The target is a GreA/GreB C-terminal domain-containing transcription elongation factor from Alteromonadales.

Target sequence: MILSKEQLLTSLLAEIEKSLEIATRAANDAKDLATHEQSKPETQYDTVGLEASYLAHGQSQRVAELKLALLQWQKLRGVLIDQHKPIEFGSLIQLQNDNGDSSSSISSTNVNNHASWFLLGPAMGGLKLKQNNNLITVITDSSPLGKLLIGKYLDDEITLTLQGKKIDYEIVEIA

Starting minibinder: DDFAEEELREFKERMFELLKELRANADDPEKALKLREEILQILKEALQQAKADGNFVMQEAVQDSLAELVRQ

Backbone model:
Amino acid sequence: MILSKEQLLTSLLAEIEKSLEIATRAANDAKDLATHEQSKPETQYDTVGLEASYLAHGQSQRVAELKLALLQWQKLRGVLIDQHKPIEFGSLIQLQNDNGDSSSSISSTNVNNHASWFLLGPAMGGLKLKQNNNLITVITDSSPLGKLLIGKYLDDEITLTLQGKKIDYEIVEIA
Amino acid sequence: DDFAEEELREFKERMFELLKELRANADDPEKALKLREEILQILKEALQQAKADGNFVMQEAVQDSLAELVRQ
């Protein structure tokens, strides 16, 4: 059950390209709508013109960010990670939950190959990738978990606190 | 990781209900405007938080919800 990091990165880049195509079309549509709504003077108590302008601006930022994300992840392709050095961008990381969600399910029959896998990088946080029945979540240095992992070593333990709950993890693999 | 998926699902459910309420009140301009302002404020706050957390998936969901609001 060995993950192929190269195939994983290929899937990620394909998802970024797909997202960029969608975002570009959405940005063009939002720009056209904002122009149309700004030329309609009849709705003086209506926020639609403001909403359309906010949408157009947000979609333009999204396009710019996705273009940058594509370049950043492409640059990380081929970077060799040393598992004995501190975790850095490009790392594929497996975490094991030490005080796990033992209260969540009696059977705990989630797919045993669904170890908590994370791909740490500069963008696309939260994106989920799947390979060989493993779920891999992209995280960034802005993610709560990513902030904890940057600079850590294999076998280190970390504690993630979310809404008052503490989840203990051990770093069991870095690739 | 399950927490992020839960947060996304809760956001989507909240937006679905608010947009549904907006459509149900299309014939009441004062109520519709109040709902639009509420939805827009929620979207602004969610976007700010999603950017602070590096949460691309939530940012996408916020943009999708804003696009839906504009289509109303």
């Amino acid at each position: 059950m060995i993950l192929s990091k190269e195939q994983l990165l290929t899937s990620l880049l394909a998802e970024i390209e797909k997202s960029l195509e969608i975002a570009t079309r959405a940005a063009n549509d939002a720009k056209d709508l904002a122009t149309h709504e700004q030329s309609k003077p009849e709705t003086q108590y209506d926020t639609v013109g403001l909403e359309a302008s906010y949408l157009a601006h947000g979609q333009s930022q999204r396009v710019a960010e996705l273009k940058l994300a594509l370049l950043q992840w492409q640059k990380l392709r081929g970077v060799l990670i040393d598992q004995h050095k501190p975790i850095e961008f490009g790392s594929l990381i497996q975490l094991q939950n030490d005080n796990g969600d033992s209260s969540s399910s009696i059977s705990s029959t989630n797919v045993n190959n669904h170890a908590s896998w994370f791909l740490l990088g500069p963008a696309m946080g939260g994106l989920k990738l799947k390979q060989n029945n493993n779920l891999i979540t992209v995280i960034t240095d802005s993610s709560p978990l990513g902030k904890l992992l940057i600079g850590k070593y294999l076998d280190d333990e970390i504690t993630l606190t979310l809404q008052g709950k503490k989840i203990d993890y051990e770093i069991v693999e870095i690739a | 990781d399950d927490f992020a998926e839960e947060e996304l699902r809760e956001f989507k459910e909240r937006m679905f209900e608010l947009l549904k309420e907006l459509r149900a009140n299309a014939d009441d301009p004062e109520k519709a405007l109040k709902l639009r302002e509420e939805i827009l404020q929620i979207l602004k706050e969610a976007l700010q938080q999603a950017k602070a957390d590096g949460n691309f998936v939530m940012q996408e969901a916020v943009q999708d919800s804003l696009a839906e609001l504009v289509r109303q």

Everything said here about binding, structures and outcomes alike, is computed rather than measured.

Trial 1, Asp1→Ser/Leu47→Phe/Ala52→Lys, comes out ahead of the starting design in the prediction. Ser1 gives up a faint contact with the target's Lys128, Phe47 grazes target Gly58 and Gln61 where leucine grazed Tyr54, and Lys52 stays at the fringe of target Ser142. Elsewhere, binder Gln63 gains a hydrogen bond to the backbone of target Leu55. These small shifts single out no mutation, and all three enter the incumbent.

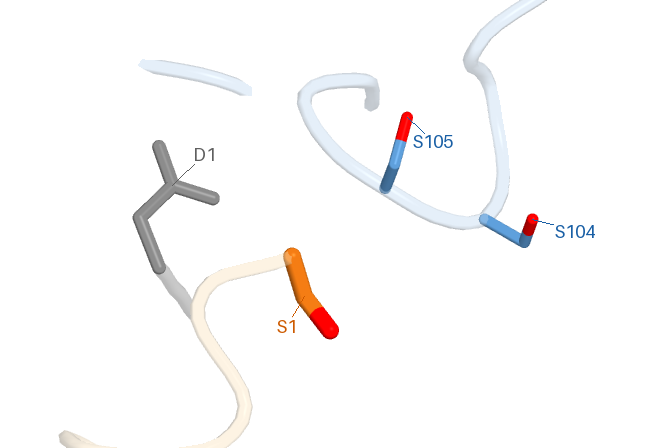
Asp1→Ser near target Ser104 and Ser105, with the old binder laid onto the new pose; the old side chain is gray, the new one orange and target residues blue. Each close-up shows one of several predicted models, with close polar atoms joined by dashes; the text follows the consensus of the predictions, so the two can differ.

Trial 2, Val70→Tyr, falls far behind in the prediction. Valine, in the binder's third helix, sits against the target's Leu33, Glu51 and Ala52. Tyrosine trades Glu51 for target Val48 and a hydrogen bond to Glu37. The ring is probably too bulky for a site that suits a compact side chain.

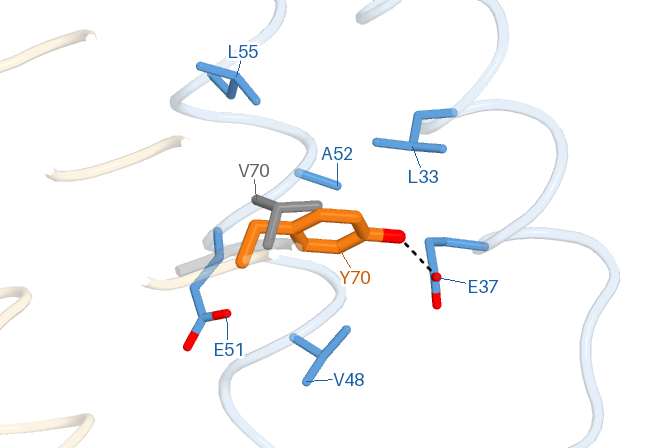
Val70→Tyr with target Leu33, Glu37, Val48, Glu51 and Ala52.

With Leu40→Phe/Gln63→Leu, trial 3 comes out ahead in the prediction. Phe40, in the second helix, covers the same target residues as leucine did: Leu50, Glu51 and Tyr54. Leu63 replaces the hydrogen bond to target Leu55 with packing and still lies over Gly58 and Gln59. Binder Phe47 also settles onto target Tyr54 and Gly58, and binder Gln48 hydrogen-bonds to that tyrosine. Better nonpolar coverage of this target helix is a plausible cause, though the credit cannot be divided. Both mutations are kept.

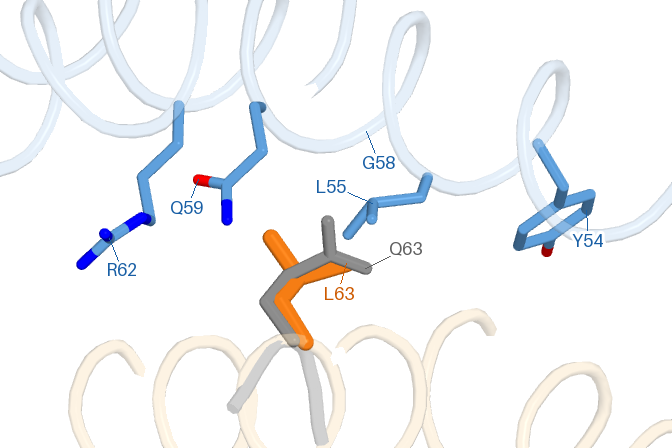
Gln63→Leu with target Tyr54, Leu55, Gly58, Gln59 and Arg62.

Trial 4, Phe3→Gln/Glu10→Ala/Asp53→Val, ends up behind the incumbent in the prediction. In the first helix, Gln3 retains target Leu162 but loses the ring's contacts with Lys165 and Ile167, while position 10 has no lasting partner either way. Val53 lacks the backbone hydrogen bond that aspartate made to target Ser143. Either loss could account for the result.

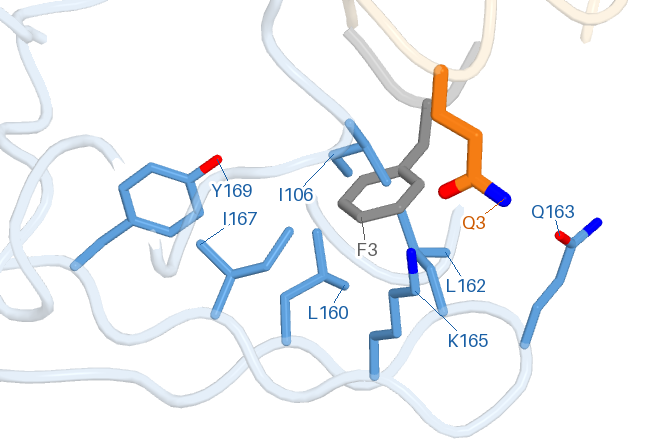
Phe3→Gln with target Leu162, Gln163, Lys165 and Ile167.

The prediction puts trial 5, Leu66→Lys, far behind. The binder's leucine rests on target Glu51, Tyr54 and Leu55, whereas lysine only skims Leu55. Binder Phe47 and Gln48 lose hold of Tyr54 too, and a new salt bridge from binder Lys51 to target Glu65 does not compensate. A charge here seems to unsettle the nonpolar center of the interface.

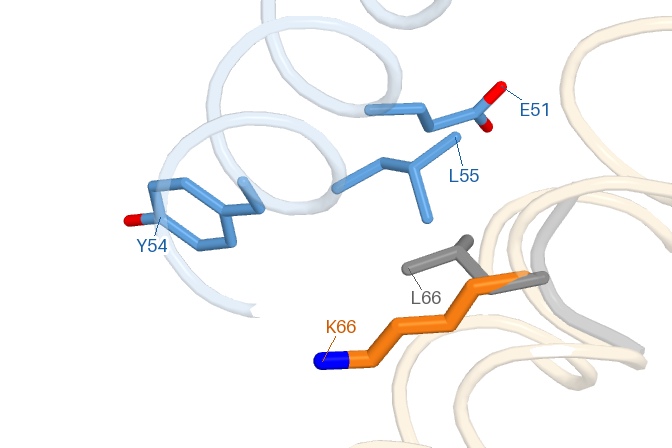
Leu66→Lys with target Glu51, Tyr54 and Leu55.

Trial 6, Val57→Ser, comes out behind in the prediction. Valine packs against target Gly126 and forms a backbone hydrogen bond with Gly125. Serine bonds to the Gly126 backbone instead, and the link from binder Asp53 to target Ser143 disappears. Valine may hold this stretch in a better position for backbone pairing.

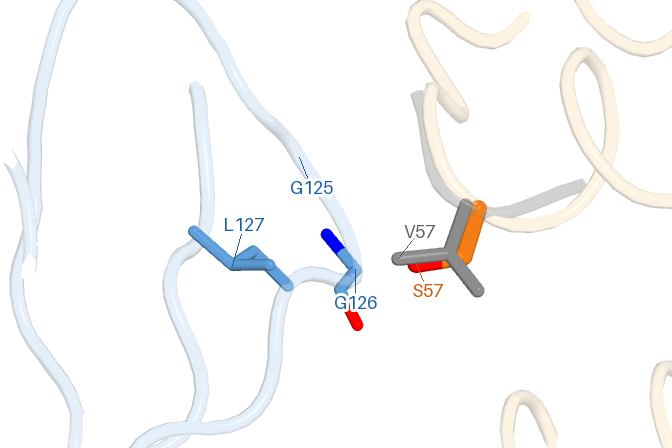
Val57→Ser with target Gly125, Gly126 and Leu127.

Ala32→Val leaves trial 7 about level in the prediction. Alanine, in the second helix, touches the target's loop residue Tyr45, and valine has no persistent partner. That contact appears dispensable, and the incumbent stands.

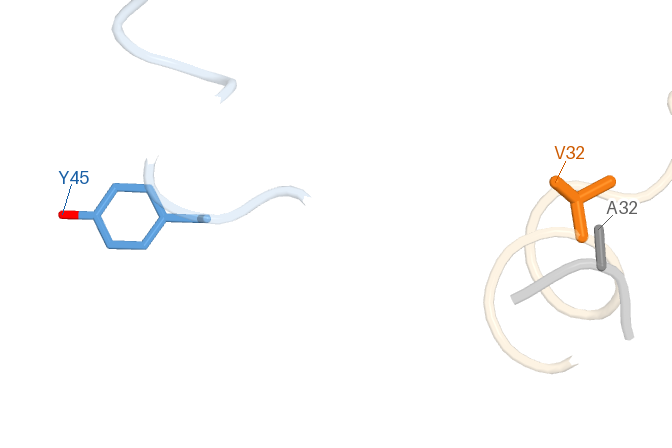
Ala32→Val with target Tyr45.

Trial 8, Leu69→Met, also draws about even in the prediction. Both side chains lie against target Glu51, so one medium-sized nonpolar group seems to serve as well as the other. Leucine stays.

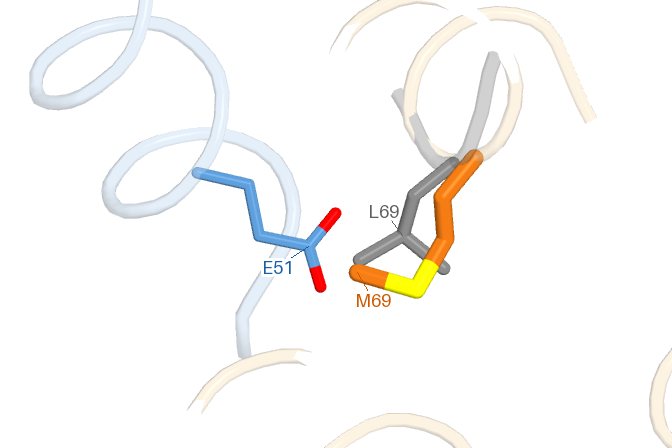
Leu69→Met with target Glu51.

In trial 9, Gly54→Thr/Leu63→Tyr drops far behind in the prediction. Thr54, in a binder loop, turns glancing contacts into hydrogen bonds with target Gly125 and Thr140. Tyr63 bonds to the backbone of target Gly58 and reaches Arg62, but leaves Leu55. Binder Ala67 loses Leu55 as well, Phe47 loses target Gly58, and Asp53 loses target Ser143. Either larger side chain may displace its neighbors, at a cost the new bonds do not repay.

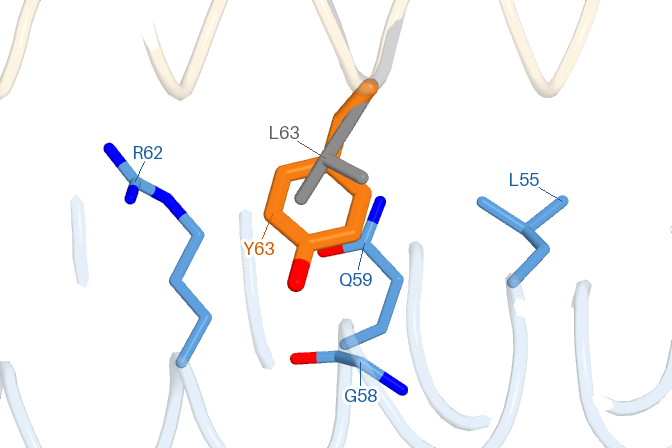
Leu63→Tyr with target Leu55, Gly58, Gln59 and Arg62.

Trial 10, Leu63→Gln/Leu66→Asn, finishes far behind in the prediction. Gln63 only brushes the target's Leu55, Gly58 and Gln59, and Asn66 keeps Leu55 but lets go of Glu51 and Tyr54. Binder Phe47 and Gln48 again lose target Tyr54. The two effects cannot be separated, but the result fits trial 5 in suggesting that this surface prefers nonpolar partners.

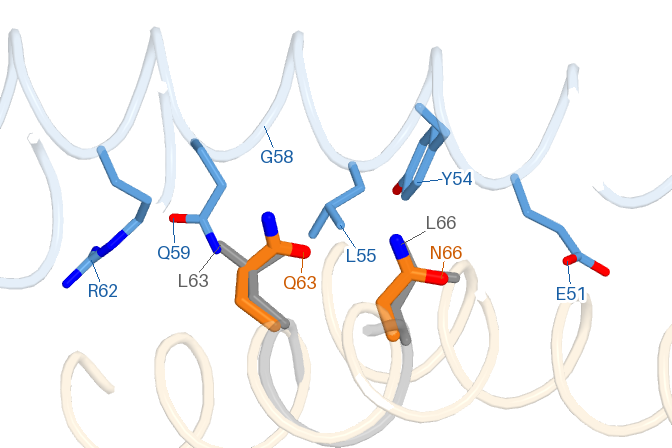
Leu63→Gln/Leu66→Asn with target Glu51, Tyr54, Leu55, Gly58, Gln59 and Arg62.

Trial 11, Pro29→Arg, makes little difference to the prediction. Proline, early in the second helix, grazes target Gln44, and arginine extends that faint contact to Thr43 and Tyr45. The position looks peripheral, and the mutation is dropped.

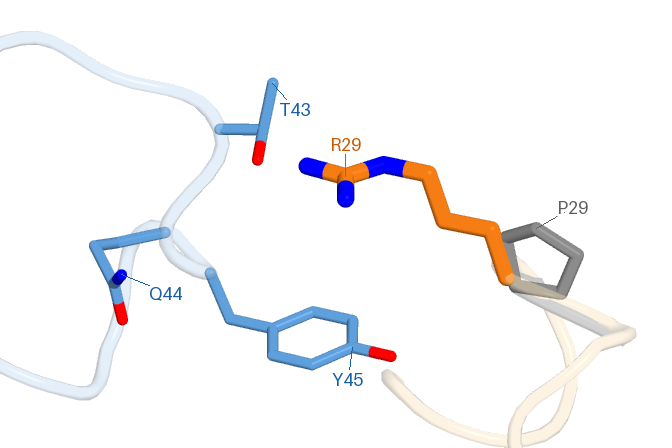
Pro29→Arg with target Thr43, Gln44 and Tyr45.

Trial 12, Glu60→Gly, comes out ahead in the prediction. Glutamate, in the third helix, packs against target Arg62 and forms a salt bridge with it, while glycine hardly reaches it. Arg62 now hydrogen-bonds to the backbone of binder Phe56 and to binder Gln59, which also bonds to target Glu65. Removing the side chain may free the arginine for a better arrangement, even though glycine is usually unfavorable in a helix. This design becomes the incumbent.

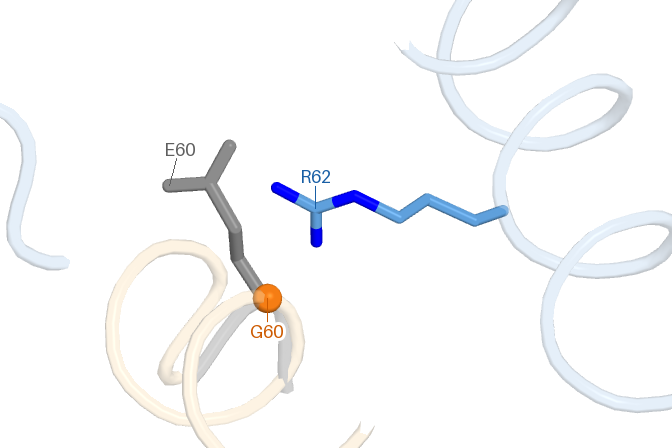
Glu60→Gly with target Arg62.

For trial 13, Phe47→Gly/Leu66→Val, the prediction is roughly unchanged. Gly47 gives up the ring's packing on target Tyr54 and Gly58, and binder Gln48, Lys51 and Gln59 lose hydrogen bonds to target Tyr54, Gln61 and Arg62, respectively. Val66 preserves contact with target Tyr54 and Leu55. The contacts do not explain why the losses cost so little, but Phe47 looks nonessential, at least alongside Val66. Neither mutation is kept.

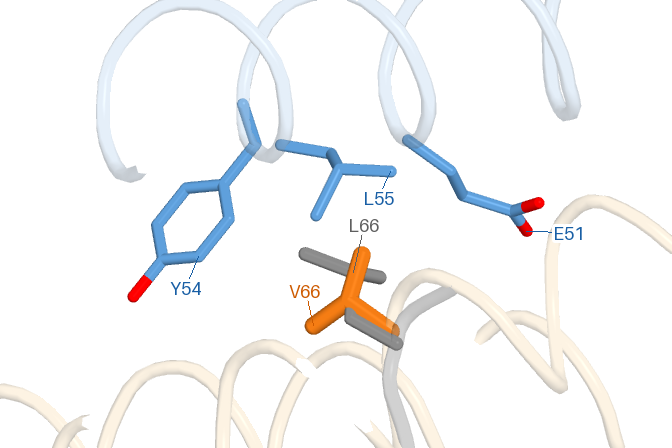
Leu66→Val with target Glu51, Tyr54 and Leu55.

Trial 14, Phe56→Ile, keeps pace with the incumbent in the prediction. Like phenylalanine, isoleucine packs against the target's Arg62, Leu66 and Met124, and its backbone bonds to Arg62 and Gly125. Another backbone bond to Gly125 passes from binder Val57 to Gly54. The site apparently accepts an aliphatic group as readily as a ring, and phenylalanine remains.

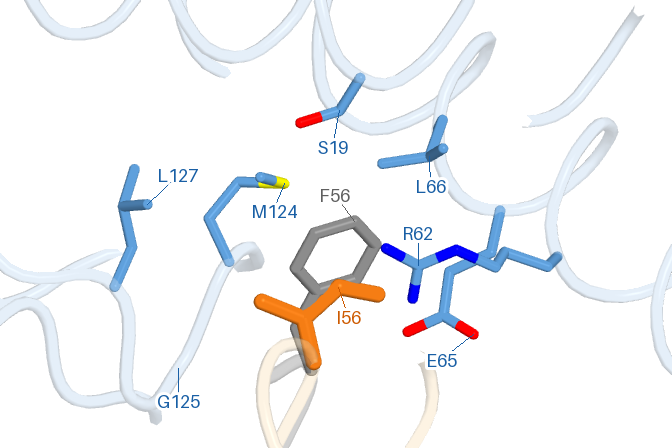
Phe56→Ile with target Arg62, Glu65, Leu66, Met124 and Gly125.

Leu33→Ala/Ser65→Gly, in trial 15, comes out neither ahead nor behind in the prediction. Binder position 33 exchanges a slight touch on target Thr47 for packing on Tyr45, and binder position 65 has no stable contact before or after. Both seem marginal, and the incumbent is unchanged.

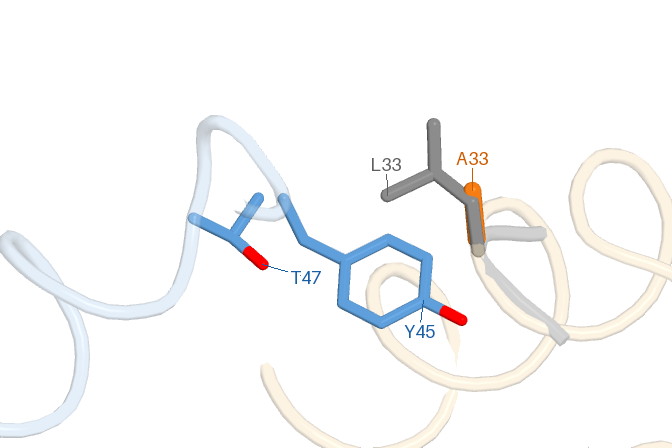
Leu33→Ala with target Tyr45 and Thr47.

Trial 16, Phe3→Tyr/Phe56→Arg/Leu69→Arg, lands far behind in the prediction. Tyr3 shifts from target Leu162 to Gln163, and Arg69 forms a salt bridge with target Glu51. Arg56 keeps only target Met124, losing Arg62, Leu66 and Gly125, while binder Val57 comes away from Gly125 and Gly126. A positive charge in a largely nonpolar site beside Arg62 is the likeliest cause, though it is not tested alone.

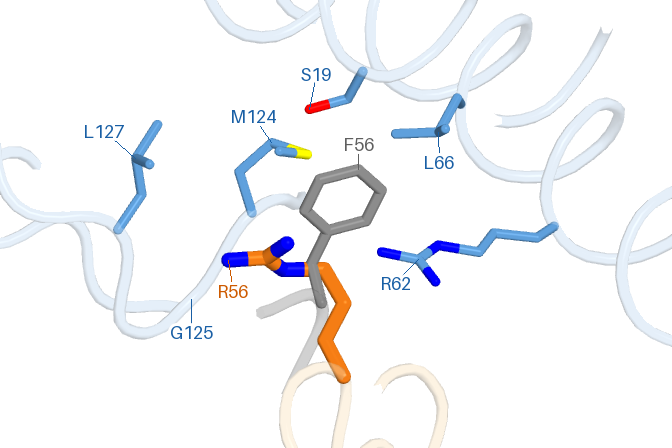
Phe56→Arg with target Arg62, Leu66, Met124 and Gly125.

The best design is that of trial 12, carrying Asp1→Ser/Leu40→Phe/Leu47→Phe/Ala52→Lys/Glu60→Gly/Gln63→Leu. It comes out far ahead of the start in the prediction, with a confidently modelled interface.

Final sequence: SDFAEEELREFKERMFELLKELRANADDPEKALKLREEIFQILKEAFQQAKKDGNFVMQGAVLDSLAELVRQ

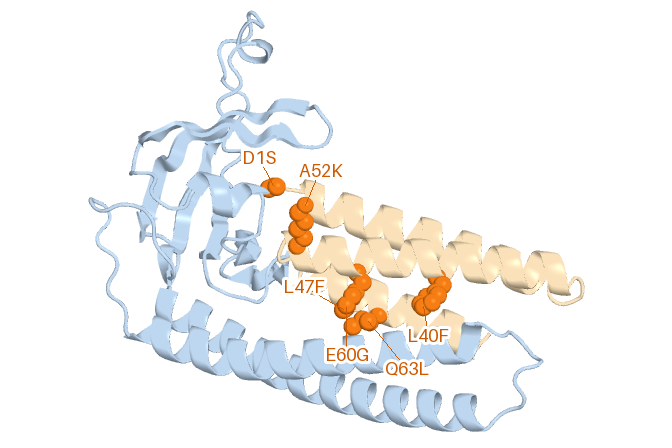
The final complex, with the target pale blue, the binder pale orange and side chains that differ from the start as orange spheres.

The predictions favor a binder that covers the target helix around Glu51, Tyr54, Leu55 and Gly58 with well-fitted nonpolar side chains: Phe40, Leu63, leucine or perhaps valine at 66, leucine or methionine at 69, and a compact valine at 70. At a second patch, they favor phenylalanine or isoleucine at binder position 56 against target Leu66 and Met124, with Val57 and Asp53 preserving backbone bonds to target Gly125 and Ser143. Next to target Arg62, glycine at binder position 60 does better than a salt-bridging glutamate.

They disfavor lysine at binder position 66, tyrosine at 70 and serine at 57. On the weaker evidence of combined mutations, they also argue against asparagine at 66, glutamine or tyrosine at 63 and arginine at 56. New hydrogen bonds and salt bridges bring no predicted gain where the central packing or backbone pairing is disrupted, and the changes tried at binder positions 29, 32, 33 and 65 matter little.